The target is a bacterial VapC toxin family PIN domain ribonuclease: MILVDTSVWIDHLRYRDVQLKLLLENGMVCVHPMVIGELACGNLKTRETVLDLLQSLPTVRCAENEEVLFFIEQRQLMGRGIGYIDAHLLASTLLEGSVRFWTRDKRLAAIATAFECAFSEPTH

The starting binder is a nanobody, numbered sequentially along its chain: EVQLVESGGGLVQAGGSLRLSCAASGSISSRLLQRWYRQAPGKQRELVASITAGGFIKYVDSVKGRFTISRDNAENTLYLQMNSLKPEDTAVYYCWDLGDDPNFETYWGQGTQVTVSS

Backbone model:
């Protein structure tokens, strides 16, 4: 299962991402409620159907606030250019050892790679 | 363009069973989410069941344990097995398909009538 970050969803909604399409078709995509929330705060062109899809996809096991705060401290994530939602996504990914995390935010992707939980896009 | 055709509706006594089918044809690409809806006379269309491309299933509470959504990807067919039917299940049943294209286009079937007599 691949947990897909807001950055990738936005790209898909704008110009259709081939890799995300393949993952969706193969049933490999899961969602985090905070990613749904971030997308819901934007101007979604096909809002009702996009939110319907997101809410119908499997939900990753979510780290609790206290677990995320402990995770930030334990892994020294402060001051690395990532937000609290990003920390929730990383912590939740690591709770489920079989989940990989996909983001196009460069700083967040580097952190996910260091944690060995990053989904690597095929290059050629 | 996807075309959806429902079949399997009919008249059945309360407590009986029906199996609805929804055959898809045309330019079938991505079917990210498939659903059954129903609309009783004078009421709004309501969701009955949904299934994602990955097989994640949801039901409305009123049909849980009685209805089963399934699909056959080789035949491009969606099913709804309806058991322990009640008169309140009487409605036109529609299948619905969501594709992953630039506009997340949706497709509706023409509907099939299900009538449950007491």
């Amino acid at each position: 299962m691949i947990l897909v970050d807001t950055s990738v969803w936005i790209d898909h909604l704008r110009y259709r991402d081939v890799q995300l399409k393949l993952l969706l078709e193969n049933g490999m995509v899961c969602v985090h409620p905070m990613v749904i929330g971030e997308l819901a705060c934007g101007n979604l062109k096909t809002r009702e159907t996009v939110l319907d899809l997101l809410q119908s996809l499997p939900t990753v096991r979510c780290a609790e606030n206290e677990e995320v705060l402990f995770f930030i401290e334990q892994r020294q994530l402060m001051g690395r250019g990532i937000g609290y939602i990003d920390a929730h996504l990383l912590a939740s990914t690591l709770l489920e050892g079989s989940v990989r995390f996909w983001t196009r935010d460069k700083r967040l992707a580097a952190i996910a790679t260091a944690f060995e939980c990053a989904f690597s896009e095929p290059t050629h | 363009e996807v075309q959806l055709v429902e079949s399997g509706g009919g008249l059945v006594q309360a407590g009986g069973s029906l199996r609805l089918s929804c055959a898809a044809s045309g330019s079938i690409s991505s079917r990210l989410l498939q659903r059954w809806y129903r609309q009783a006379p004078g009421k709004q269309r309501e969701l009955v069941a949904s299934i994602t491309a990955g097989g994640f299933i949801k039901y409305v509470d009123s049909v849980k344990g009685r209805f089963t959504i399934s699909r056959d990807n080789a035949e491009n067919t969606l099913y709804l097995q309806m058991n322990s039917l009640k008169p309140e299940d009487t409605a036109v049943y529609y299948c619905w398909d969501l594709g992953d294209d630039p506009n997340f286009e949706t497709y509706w079937g023409q509907g099939t009538q299900v009538t449950v007599s007491s």

All structures and outcomes here are computed predictions, and none has been tested by experiment.

## Round 1: G99V

The binder's Gly99, in CDR3, makes no steady contact with the target. The predicted outcome of G99V is a large gain in binding, and this variant becomes the template, the best design so far and the base for further mutations.

Val99 has no steady contact either, but the binder's Leu32 now reaches target Glu25, and its Phe104 reaches target Leu53. Valine may act indirectly, by restricting a flexible loop.

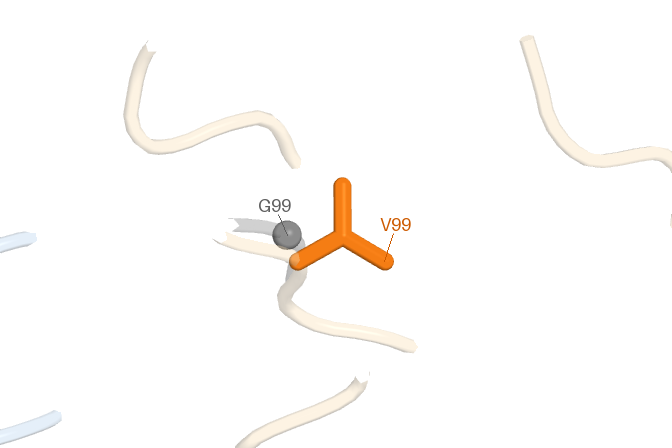
G99V, with no target residue near enough to draw; close-ups show old side chains in gray, new ones in orange and target residues in blue. These views use one predicted model apiece and draw its polar contacts as dashes; the description keeps to bonds found in a majority of the models.

## Round 2: G54Y

Gly54, in the binder's CDR2, just grazes Gly27 in a target loop. For G54Y, the predicted change in binding is a steep decrease.

The variant cannot be placed reliably on the target. An aromatic ring may be too large for this spot.

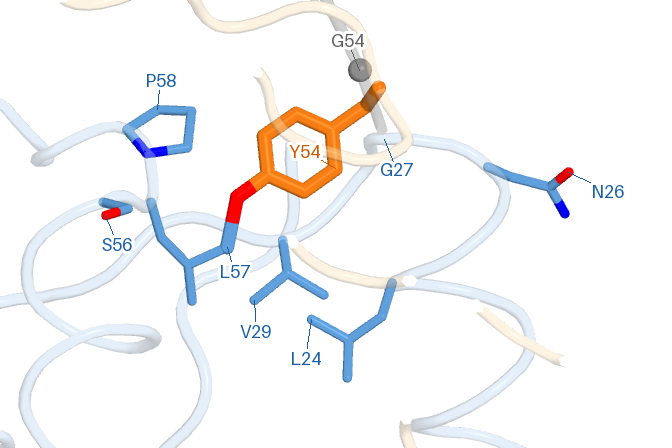
G54Y with target residues including Leu24, Gly27 and Pro58.

## Round 3: S30V

The binder's Ser30, in CDR1, hydrogen-bonds to and rests against target Glu25. The binder bearing S30V is predicted to hold the target about as well as the template, which is kept.

Val30 retains the packing without the hydrogen bond, suggesting that the serine hydroxyl is dispensable.

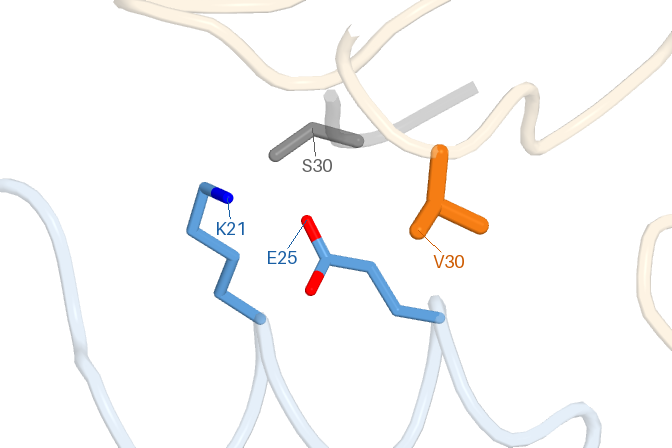
S30V with target Lys21 and Glu25.

## Round 4: L32F

Leu32, in the binder's CDR1, lies against the target's helical residues Leu24, Glu25 and Leu53. With L32F, predicted binding is sharply down.

Phe32 keeps these partners and adds target Lys21, so lost contacts do not explain the result. A rigid ring may fit this surface less well than a branched aliphatic chain.

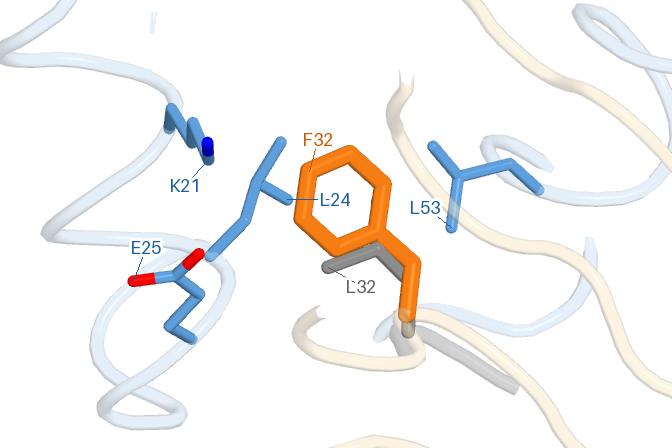
L32F with target Lys21, Leu24, Glu25 and Leu53.

## Round 5: A53R

The binder's Ala53, in CDR2, touches target Glu25. A53R yields a much looser binder in the prediction.

Arg53 packs against Glu25 and hydrogen-bonds to its backbone, but forms no salt bridge. The binder's Leu32 loses Glu25, while its Asp101 and Phe104 gain contacts with target Arg16. The long side chain may disturb the neighboring fit more than it contributes.

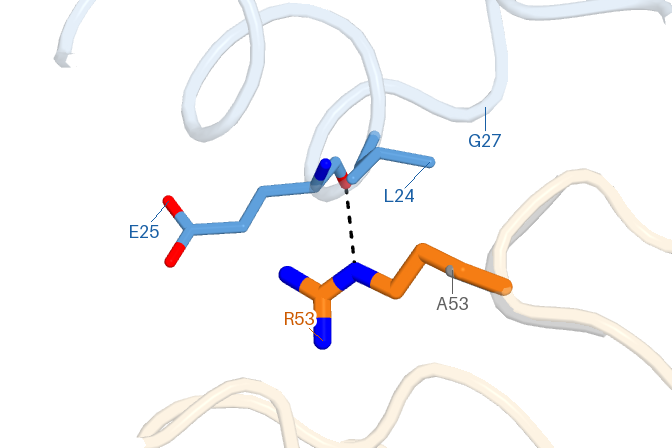
A53R with target Leu24, Glu25 and Gly27.

## Round 6: L33F/D101M

The binder's Leu33, in CDR1, rests on target Ser56, and its Asp101, in CDR3, only brushes target Lys21. The computed outcome of L33F/D101M is a large loss of binding.

Phe33 spreads over target Leu53, Ser56 and Leu57, and Met101 meets target Trp9 and Leu53. However, the binder's Leu32 loses target Leu53, and its Leu98 loses target Thr49. The new side chains may displace existing packing, though their effects cannot be separated.

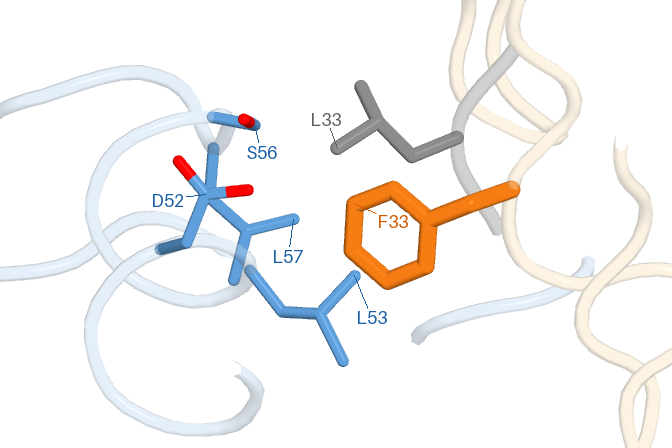
L33F with target Asp52, Leu53, Ser56 and Leu57.

## Round 7: G54R

Arginine replaces the binder's Gly54, which lightly touches target Gly27. The predicted effect of G54R on binding is a large decrease.

No dependable pose emerges. A flexible, charged chain seems no easier to accommodate than tyrosine.

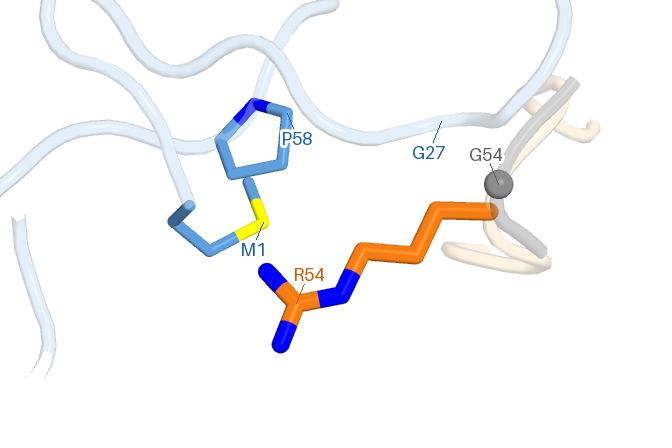
G54R with target Met1, Gly27 and Pro58.

## Round 8: G54S

Serine puts a small polar side chain on the binder's Gly54, beside target Gly27. The G54S binder is expected to stick far less well than the template.

Ser54 packs against Gly27, and the binder's Leu98 gains target Leu53. Within CDR2, however, Ala53 loses target Glu25, and Phe56 loses target Leu57 and Pro58. Even a small side chain appears to shift this loop.

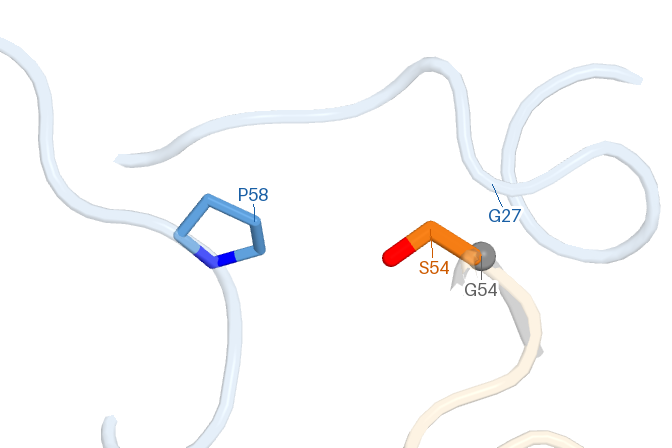
G54S with target Gly27 and Pro58.

## Round 9: L98Y

The binder's Leu98, in CDR3, sits against Thr49 in a target helix. For L98Y, computed binding is down by a wide margin.

Tyr98 touches both Thr49 and target Leu53, and new packing appears at target Asp52 and Ser56. Yet the binder's Arg35 loses its hydrogen bond to Ser56, and its Leu32 and Ala53 leave target Glu25. The ring may tilt the binder, trading away more useful contacts.

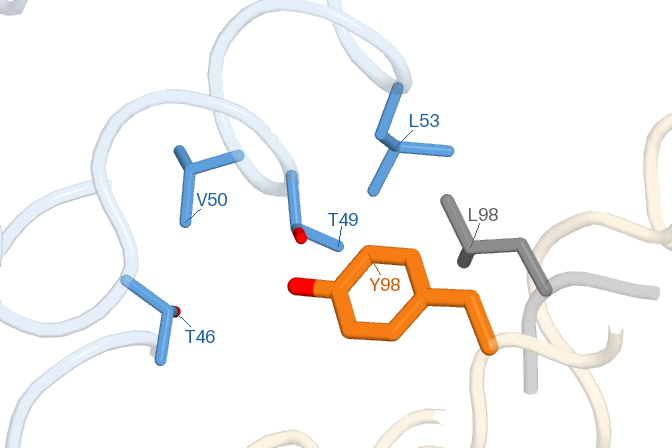
L98Y with target Thr46, Thr49, Val50 and Leu53.

## Round 10: D100H

Asp100, in the binder's CDR3, hydrogen-bonds to target His12 and forms a salt bridge with target Arg16. D100H yields a binder predicted to be about equivalent to the template, which stays unchanged.

His100 keeps the hydrogen bond and packs against His12 and target Lys21. The Arg16 salt bridge disappears, but the binder's Asp101 forms one with Lys21. These changes may roughly cancel.

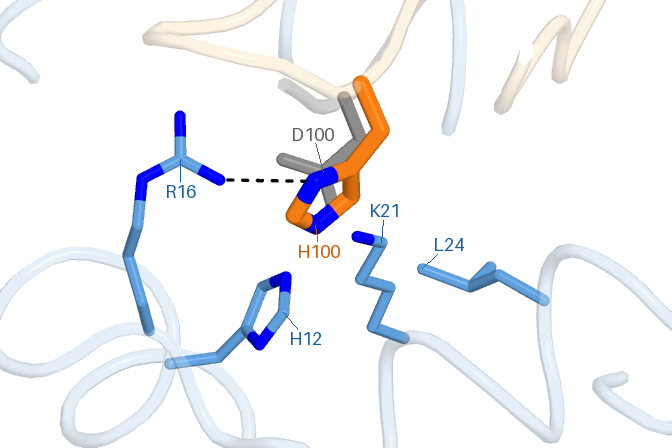
D100H with target His12, Arg16, Lys21 and Leu24.

## Round 11: G54I

A branched, hydrophobic isoleucine replaces the binder's Gly54 at its glancing contact with target Gly27. The modelled outcome of G54I is a severe loss of binding.

The variant's position on the target is uncertain. Hydrophobic character apparently does not make up for added bulk here.

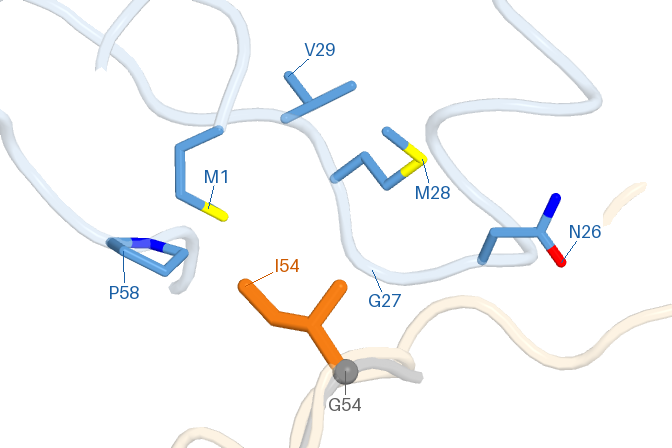
G54I laid onto the template's pose, with target residues including Asn26, Gly27 and Pro58.

## Round 12: G54Q

Neutral, polar glutamine replaces the binder's Gly54, next to target Gly27. The predicted change in binding for G54Q is a large decrease.

Again, no reliable pose is found. Since such different side chains all fare badly, the position probably needs glycine's small size or its freedom to adopt unusual backbone angles.

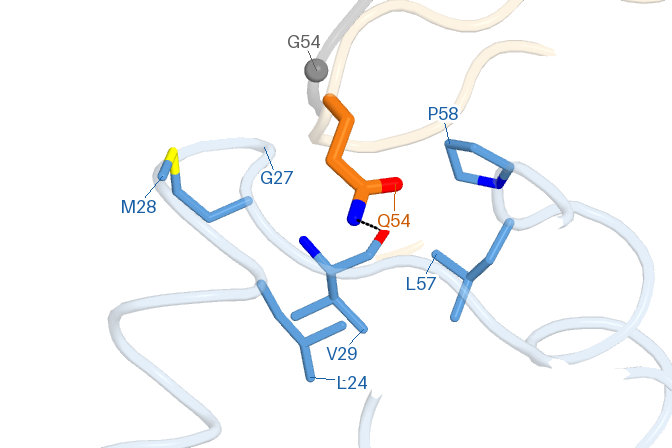
G54Q with target residues including Leu24, Gly27 and Pro58.

## Round 13: L33I/F56V

The binder's Leu33 contacts target Ser56, while its Phe56, in CDR2, lies against target Leu57 and Pro58. The binder bearing L33I/F56V is predicted to stick better than the template, and replaces it.

Ile33 touches target Leu53 as well as Ser56, whereas Val56 only skims Pro58. The binder's Leu98 gains Leu53, and its Lys58 loses a hydrogen bond to the backbone of target Gln55. Better seating around Leu53 may outweigh the losses, but neither mutation can be credited alone.

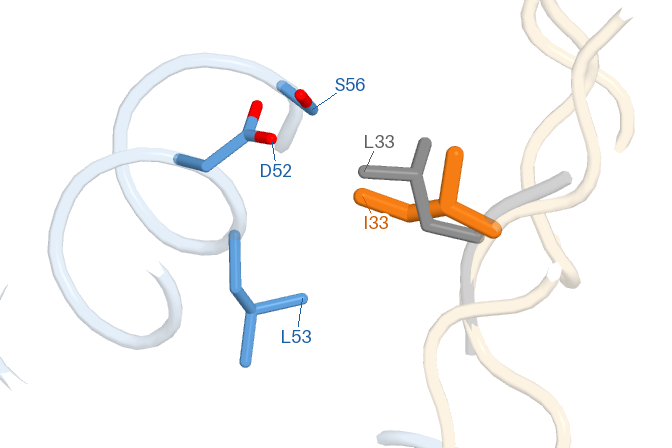
L33I with target Asp52, Leu53 and Ser56.

## Round 14: S30G

In this template, the binder's Ser30 hydrogen-bonds to target Lys21 and Glu25 and packs against the latter. With S30G, predicted binding is essentially flat, so serine stays.

Gly30 bonds to Glu25 through its backbone, the binder's Ser29 takes over the bond to Lys21, and its Asp100 gains a backbone hydrogen bond with target Arg16. These substitutes may cover for the missing hydroxyl.

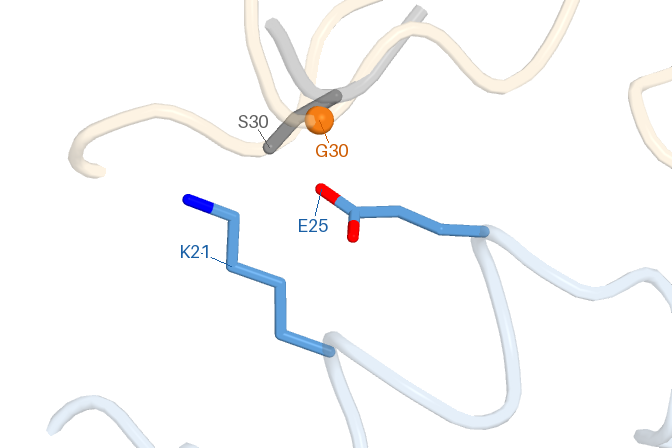
S30G with target Lys21 and Glu25.

## Round 15: S30P

Proline replaces the binder's Ser30, the hydrogen-bond partner of target Lys21 and Glu25. S30P yields a tighter binder in the prediction and becomes the template.

Pro30 keeps only the packing against Glu25. The binder's Asp100 now touches Lys21 and its Phe104 reaches target Leu24, while its Thr106 leaves target Thr49. Because valine and glycine changed little, the benefit may come from proline's ring holding CDR1 in a suitable shape.

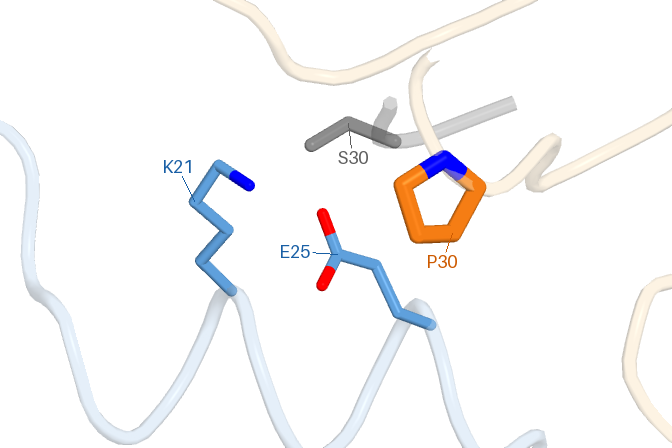
S30P with target Lys21 and Glu25.

## Round 16: D100E

The binder's Asp100 has a hydrogen bond to target His12, a salt bridge with Arg16 and packing against Lys21. The predicted outcome of D100E is a loss of binding, so the template is retained.

Glu100 keeps His12 and Lys21, but loses the Arg16 bridge and brings its charge close to target Glu25. The binder's Phe104 loses target His12 and Leu24, although its Asp101 pairs with Lys21 and its Ala53 touches Glu25. Histidine gave up the same bridge without evident cost, so charge repulsion and disturbed packing are likelier causes.

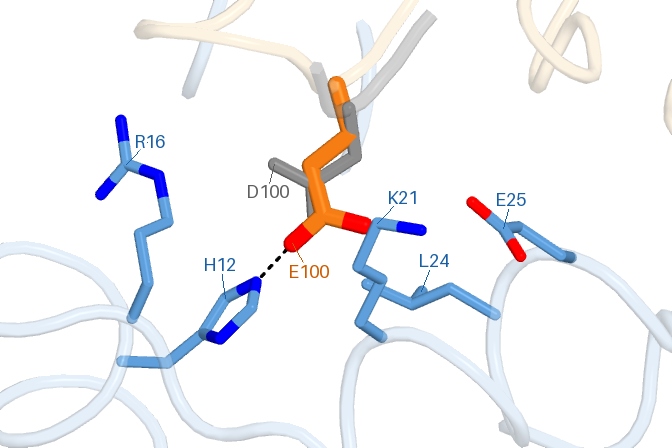
D100E with target His12, Arg16, Lys21, Leu24 and Glu25.

## What the target asks of a binder

The best design carries S30P/L33I/F56V/G99V, has a confidently modelled interface, and is predicted to bind far better than the starting nanobody: EVQLVESGGGLVQAGGSLRLSCAASGSISPRLIQRWYRQAPGKQRELVASITAGGVIKYVDSVKGRFTISRDNAENTLYLQMNSLKPEDTAVYYCWDLVDDPNFETYWGQGTQVTVSS

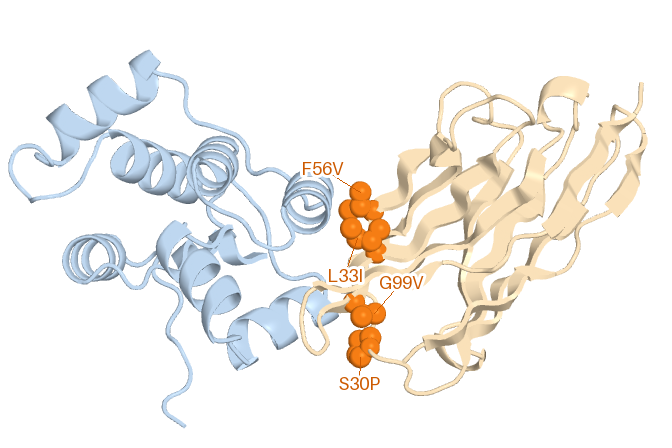
The final complex, with the target in pale blue, the binder in pale orange and side chains that differ from the start as orange spheres.

The predictions favor close packing on the target's helices, especially around Leu24 and Leu53. Aliphatic side chains suit binder positions 32, 33 and 98: Leu32 covers target Leu24, Glu25 and Leu53, Ile33 covers Leu53 and Ser56, and Leu98 meets Thr49. The binder's Phe104 supplies an aromatic contact spanning target His12, Leu13, Leu24, Val50 and Leu53.

Polar contacts complete the interface. The binder's Arg35 forms a salt bridge with target Asp52 and a hydrogen bond to Ser56, and the backbone of its Pro102 bonds to target Arg16. Position 100 suits aspartate or histidine, both of which hydrogen-bond to target His12. In the binder's loops, the predictions favor proline at 30, valine at 99 and glycine at 54.

They disfavor aromatic rings at binder positions 32 and 98, the L33F/D101M pair, arginine at 53, every replacement tried at 54, and glutamate at 100, whose charge reaches toward target Glu25.